Scientist: The target is a polymerase nucleotidyl transferase domain-containing protein from Betaproteobacteria, possibly just one domain of it: MGTLDTLHSKRKEILDTAARHGARNVRVFGSVARGSDTDESDIDLLVEFEPDRSLYDLVGLQLDIESLLGRRADVVTEGSLSTYLRERVLAEAFPL

The starting binder is a nanobody: QVQLQESGGGLVQAGGSLRLSCAASAAISSFSAVGWYRQAPGKERAAAAAADDDGNTAAADSVKGRFTISRDNAKNTVYLQMNSLKPEDTAVYYCAADDGSPGGYMYWGQGTQVTVSS

Predicted structure:
């Protein structure tokens, strides 16, 4: 079972976790989205936070996703992406 | 422009303790959140602990119960108390802060090395 299949099998749990931290519109990007991931690859998620959420919510979500999946996760927002990366990430990202 | 400067890293024996400090150039009482990240050799930077402006804290499972984040508004300093250190805690530790401004800009320190010997 590949990484993306694992993410889909836990979709409800991942989305519920995101909602608890005020995040929505959860999308997958990076090597998993491109199909080039390995078992060592990070899980890259792009999310949108409600207004008034902070670094605490970002870290909290990242830590909870890592605990849920047993793998390193990197959680980002559109605003946190460099101009160079933003276009590429948005083009490849797809809803979980 | 906010500047963050970490200190307190060094070499310590396994089982030992260190307290990292992060001095800020602006009042830390104005930050929505503060946190500590770490980057182990050959690994990517990972979140270790964070605190919001209401005193709530979060910590990675690997450090829970051993690391405590805190802040002292009078000294304008964020701390990471690290107890029961293990060789796998060896990393460069970075302080981070979120000032709550529009756009969600985060400030980062330059990092301080922690090396835990067995």
């Amino acid at each position: 079972m590949g990484t993306l299949d694992t993410l889909h099998s836990k979709r409800k749990e991942i989305l519920d976790t995101a909602a608890r931290h005020g995040a929505r519109n959860v999308r997958v990007f990076g090597s998993v989205a491109r199909g080039s991931d390995t078992d060592e690859s990070d899980i890259d998620l792009l999310v949108e936070f409600e207004p008034d959420r902070s670094l605490y919510d970002l870290v909290g979500l990242q830590l909870d996703i890592e605990s849920l999946l047993g793998r390193r996760a990197d959680v980002v927002t559109e605003g946190s992406l460099s101009t160079y990366l933003r276009e590429r990430v948005l083009a490849e990202a797809f809803p979980l | 422009q906010v500047q963050l400067q970490e200190s307190g890293g060094g070499l310590v024996q396994a089982g030992g303790s260190l307290r990292l400090s992060c001095a800020a150039s602006a009042a830390i009482s104005s930050f929505s959140a503060v946190g500590w990240y770490r980057q182990a050799p050959g690994k990517e930077r990972a979140a270790a602990a964070a605190a919001d402006d209401d005193g709530n804290t979060a910590a990675a499972d690997s450090v829970k119960g051993r690391f405590t984040i805190s802040r002292d508004n009078a000294k304008n300093t964020v701390y990471l108390q690290m107890n029961s250190l293990k060789p796998e805690d060896t990393a460069v530790y970075y302080c981070a802060a979120d000032d709550g401004s529009p756009g969600g800009y985060m400030y980062w320190g330059q990092g301080t090395q922690v090396t835990v010997s067995s």

Where do they meet?

Colleague: Numbering each chain sequentially, the site centres on the target's helical L55, Y56 and V59, with loops alongside. The binder's A33, Y37, D98 and M106 surround L55, and D98 hydrogen-bonds to its backbone. CDR2 covers target Y56, while the framework reaches target V59 and R72. Every structure and binding outcome here is computed, not measured.

Scientist: How does the candidate D98N+P102V fare?

Colleague: It is predicted to be tolerated, with no real gain, so the start remains the incumbent. In CDR3, the neutral N98 keeps the hydrogen bond to target L55. P102 has no steady partner, whereas valine nestles against target F49, R53, S54 and L58 and makes a backbone hydrogen bond with R53. The contacts don't explain why this brings no advantage.

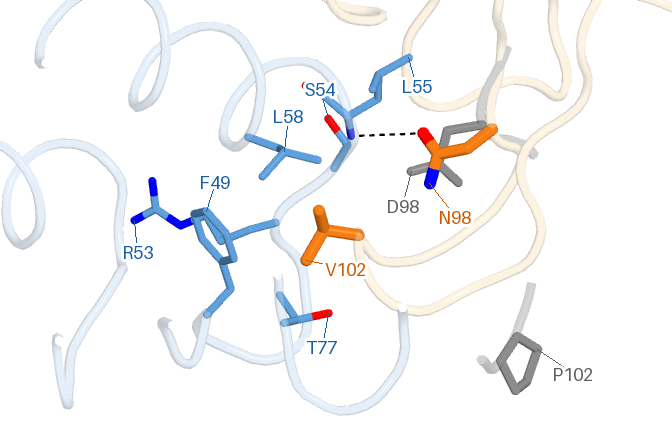
D98N+P102V near target F49, R53 and L55, the old binder laid onto the new pose, with old side chains gray, new ones orange and target residues blue. Throughout, dashed lines are the polar contacts of just the one model drawn; the description keeps to bonds found in a majority of the models.

Scientist: And G35D+A50L+A51K?

Colleague: That is predicted to be severely damaging, and the binder cannot be placed reliably. A50 in CDR2 rests against target Y56 and V59, while binder G35 and A51 only graze L55 and Y56. Added bulk and charge probably fit poorly against this hydrophobic patch.

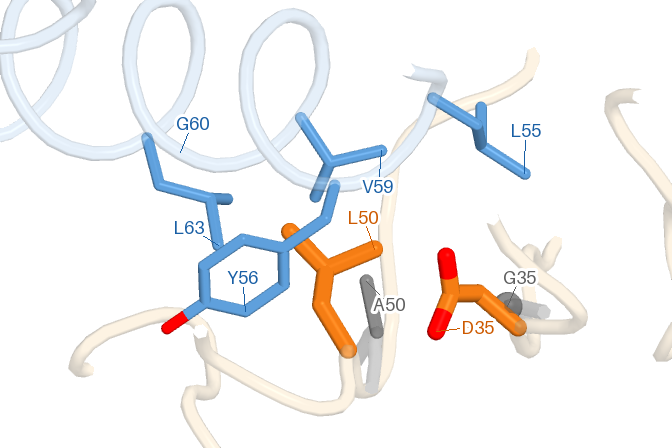
A50L and G35D laid onto the earlier pose, near target L55, Y56 and V59.

Scientist: What about S101G alone?

Colleague: By the score it is level with the incumbent, which stays. Neither serine nor glycine holds a steady target contact at this CDR3 position, so the hydroxyl seems dispensable.

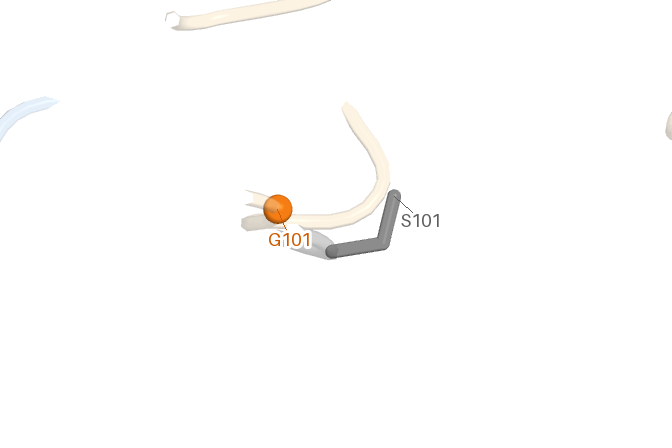
S101G, with no target residue close enough to draw.

Scientist: Next is A33G+D98N.

Colleague: The pair is predicted to be tolerated, but doesn't displace the incumbent. Losing the methyl at CDR1 position 33 trades contact with target L55 and Y56 for a light brush with S54 and L55. N98 stays against those two without its hydrogen bond. The binder's T57 and D61 also lose their bonds to target Y56 and S67, at little apparent net cost.

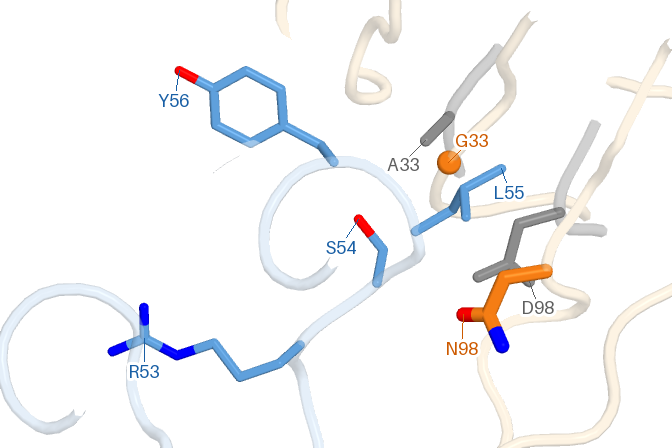
A33G+D98N beside target S54, L55 and Y56.

Scientist: How does A33V+G35M+A59Y do?

Colleague: It is far inferior by the score, with no trustworthy complex. Binder A33 and G35 face target L55, and binder A59 skims target L63. All three grow, so crowding is plausible, though none can be singled out.

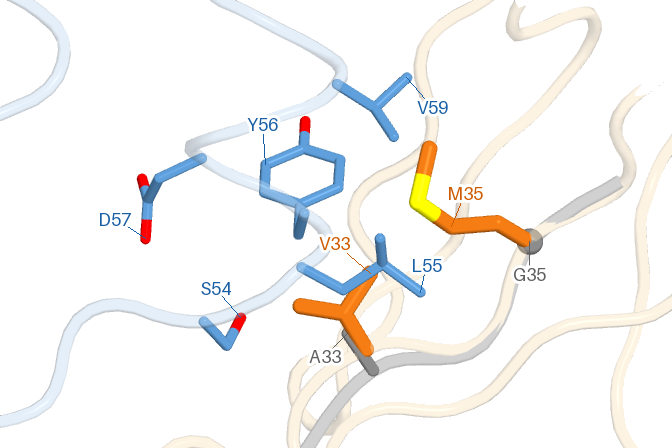
A33V and G35M laid onto the earlier pose, near target L55, Y56 and V59.

Scientist: And D52M+D98H+M106L?

Colleague: Heavy damage is predicted, and the binding mode becomes uncertain. Binder D52 normally lies against target Y56, and D98 and M106 against L55. A histidine ring may be unable to reproduce the aspartate's hydrogen bond, but the other mutations could equally be responsible.

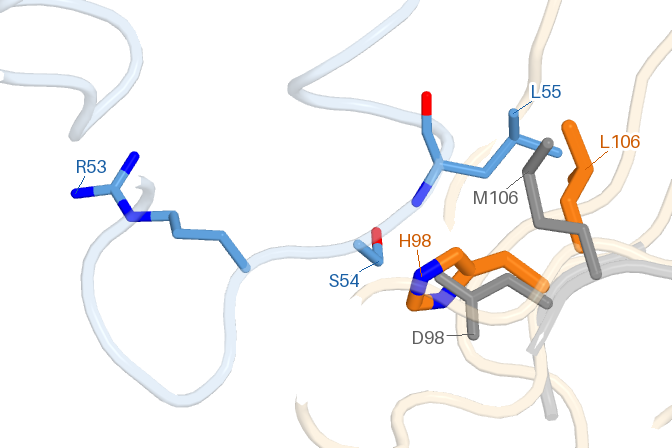
D98H and M106L laid onto the earlier pose, near target R53, S54 and L55.

Scientist: What happens with D98F+Y105P?

Colleague: This candidate is also far inferior by the score and lacks a dependable placement. Phenylalanine's side chain cannot hydrogen-bond to the target's L55 backbone. Binder Y105 has no steady target contact, but proline there could distort CDR3.

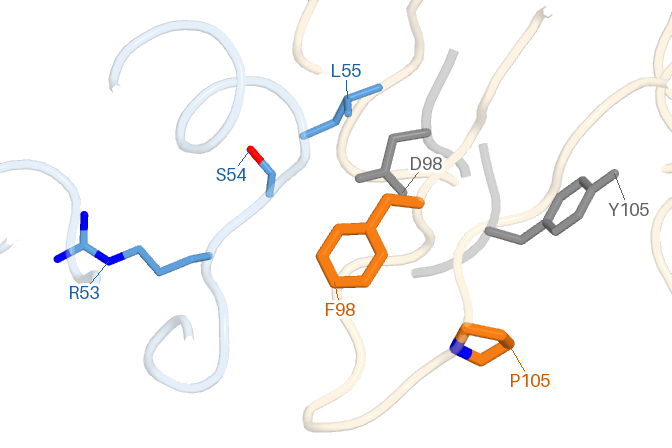
D98F+Y105P, with target R53, S54 and L55.

Scientist: Suppose we combine A33G+P102V.

Colleague: That is predicted to be advantageous and becomes the incumbent. V102 again meets target F49, R53, S54 and L58 and bonds to the R53 backbone, its branched side chain suiting the nonpolar F49 and L58. G33 just skims target S54, L55 and Y56, and binder T57 loses its bond to Y56. Each mutation was neutral alongside D98N, so neither earns the credit alone.

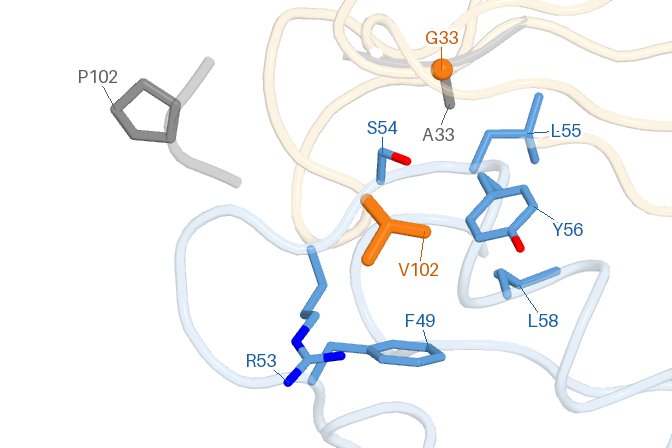
A33G+P102V near target F49, R53, L55 and L58, the old binder laid onto the new pose.

Scientist: From there, D52Y+M106R?

Colleague: It is predicted to be very damaging, leaving no credible complex. Tyrosine adds a large ring where binder D52 meets target Y56, and arginine brings charge where M106 meets target L55. Either could disrupt the fit.

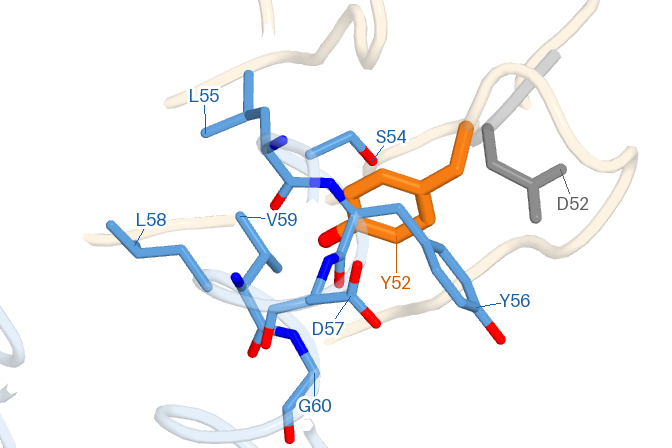
D52Y laid onto the earlier pose, near target L55, Y56 and V59.

Scientist: What does G103N do?

Colleague: It is far superior by the score and takes over as incumbent. The glycine in CDR3 only grazes target T77 and G79. Asparagine lies against target F49, hydrogen-bonds to its backbone, and makes a backbone-to-backbone bond with G79. Binder V102 meanwhile swaps its bond with R53 for one with T77. This mutation comes alone, so the gain is its own, probably because an amide suits the exposed backbone of the target's loop.

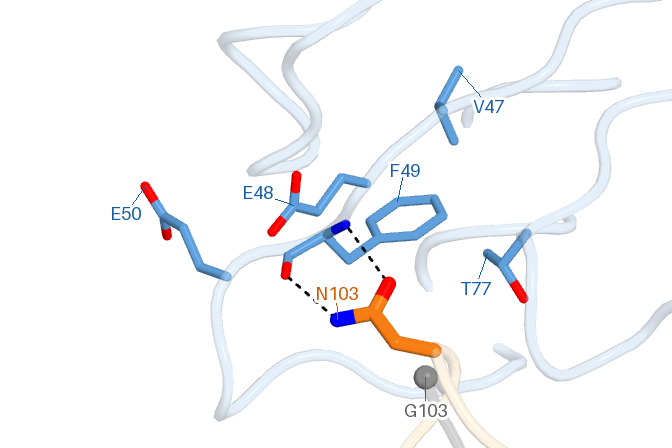
G103N near target E48, F49 and T77.

Scientist: Then S101G+Y105E?

Colleague: The candidate is inferior by the score, and the incumbent stands. G101 scarcely reaches target R53, E105 brushes target G79 just as tyrosine does, and binder V102 regains its bond with R53. These contacts don't account for the decline.

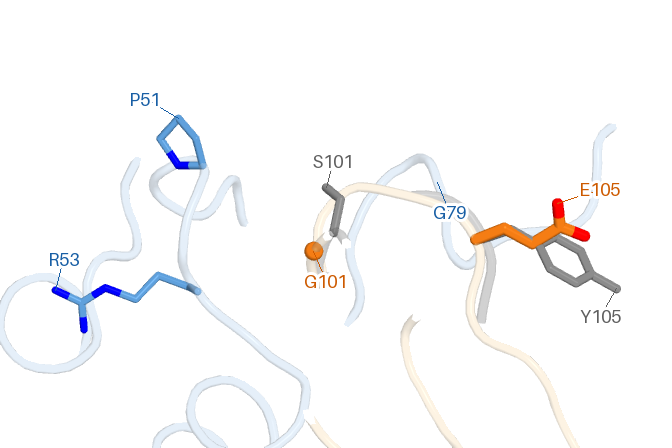
S101G+Y105E near target P51, R53 and G79.

Scientist: How about A97P+G104Y?

Colleague: Those mutations are predicted to be badly damaging, with the binder's position unresolved. In the incumbent, A97 is at the fringe of target L55, and G104 makes a backbone hydrogen bond with target S80. Adding proline and replacing glycine both restrict the backbone, so CDR3 may lose the shape it needs.

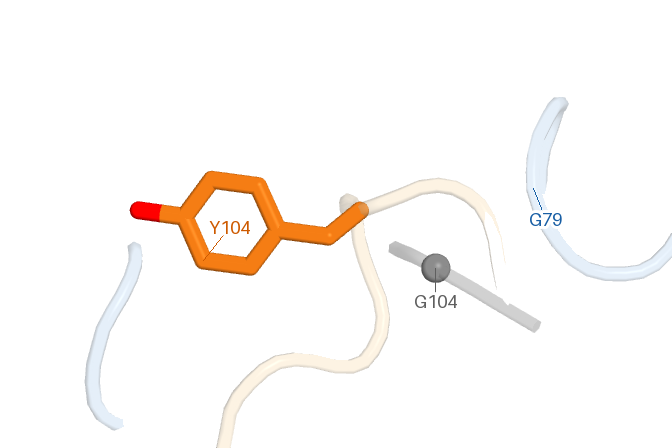
G104Y with target G79.

Scientist: And D52Y+A97R?

Colleague: It is much inferior by the score, although a complex is still modelled. Y52 touches target Y56 as the aspartate does, and R97 remains marginal to target L55. Binder A47 loses target V59, while binder E44 and A50 gain R72 and Y56. The larger residues may shift the binder, but the contacts explain little of so large a drop.

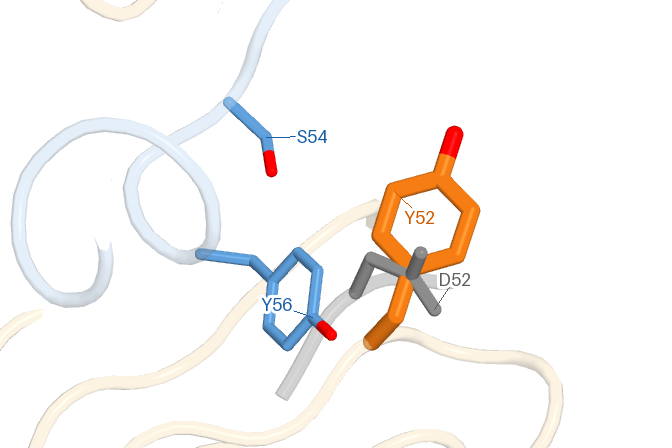
D52Y beside target S54 and Y56.

Scientist: What of S32L+G35A?

Colleague: Both together are predicted to be tolerated, without replacing the incumbent. These CDR1 positions go from glancing to firmer contact, L32 with target S54 and A35 with target L55, and binder A50 gains target Y56. There seems to be room for a methyl at 35, but no net reward.

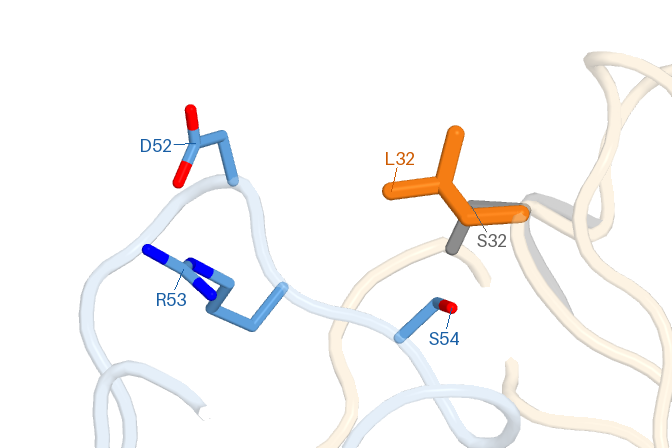
S32L near target D52, R53 and S54.

Scientist: Next, N56F+V102E.

Colleague: Severe damage is predicted, and no convincing arrangement emerges. Glutamate puts a charge where valine sits against target F49 and L58, which is likely costly. Phenylalanine also replaces the binder's N56 next to target Y56, so the cause isn't isolated.

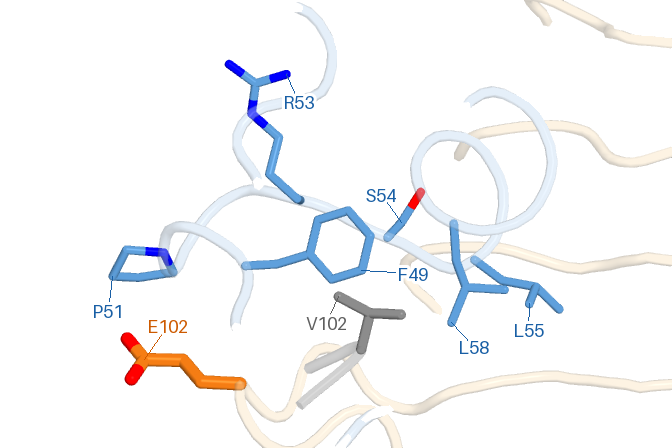
V102E laid onto the earlier pose, near target F49, R53 and L58.

Scientist: Does S32Q+V102M behave differently?

Colleague: It too is far inferior by the score. Q32 only skims target D52, R53 and S54. M102 keeps target F49 but loses R53, S54, L58 and the bond to T77, and binder N103 no longer rests against F49. That suggests position 102 needs a compact shape as well as hydrophobicity.

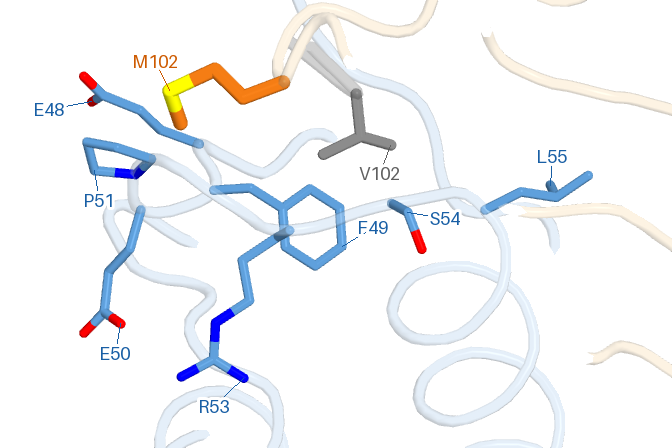
V102M near target F49, R53 and S54.

Scientist: What about D98N+Y105E+M106I?

Colleague: This candidate is predicted to be advantageous and becomes the incumbent. N98 preserves the contact with target S54 and the bond to the L55 backbone, while E105 still just brushes target G79. I106 meets target S80 where methionine meets L55, and binder N103 gains target E48. CDR3 may settle better against the loops, but no mutation is isolated, and the first two have appeared in candidates that brought no gain.

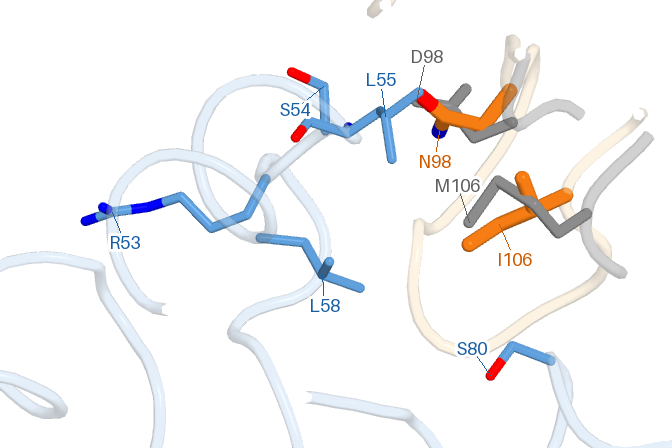
D98N and M106I near target S54, L55 and S80.

Scientist: And A50P+D52R+E105K?

Colleague: It is predicted to be highly damaging, with no reliable placement. Proline could distort the strand where binder A50 meets target V59, arginine adds length and reverses the charge beside target Y56, and lysine reverses another near target G79. Their effects can't be separated.

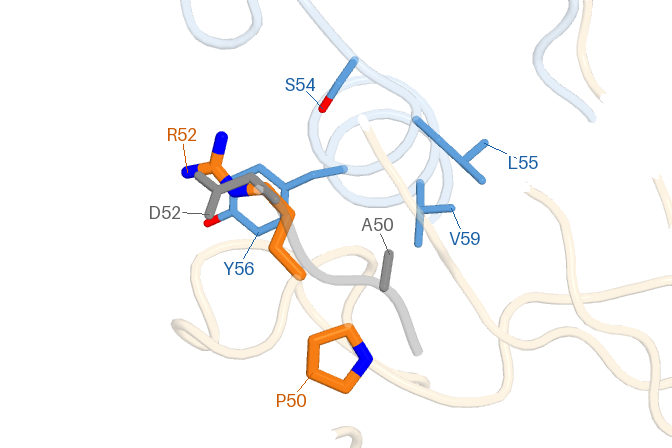
A50P and D52R laid onto the earlier pose, near target Y56 and V59.

Scientist: Which design comes out best overall?

Colleague: The one carrying A33G+D98N+V102's P102V+G103N+Y105E+M106I, which is far superior to the start by the score and has a confidently predicted interface: QVQLQESGGGLVQAGGSLRLSCAASAAISSFSGVGWYRQAPGKERAAAAAADDDGNTAAADSVKGRFTISRDNAKNTVYLQMNSLKPEDTAVYYCAANDGSVNGEIYWGQGTQVTVSS

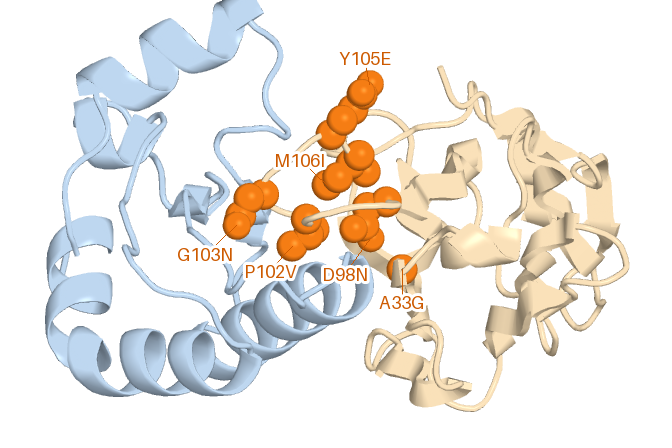
The final complex, target pale blue and binder pale orange, with side chains that differ from the start as orange spheres.

Scientist: So what does this target want from a binder?

Colleague: The predictions favor a CDR3 that combines a snug fit with hydrogen bonds to the target's backbone. That means compact, hydrophobic valine at 102 against target F49 and L58, and asparagine at 103 bonding to F49 and G79, the clearest single gain. Position 98 suits aspartate or asparagine, either able to bond to target L55, and the best design has isoleucine at 106 against S80. Along the helix, it retains the binder's Y37, A47 and A50 against target V59, and D52, N56 and A58 against target Y56, with R45 and A46 meeting target R72.

The predictions also favor keeping binder positions 33, 35 and 50 small and 104 a glycine. They disfavor candidates with rings at 98, long or charged residues at 102, larger replacements for the binder's D52, or new prolines in CDR2 or CDR3, though each of those warnings rests on mutations made in combination.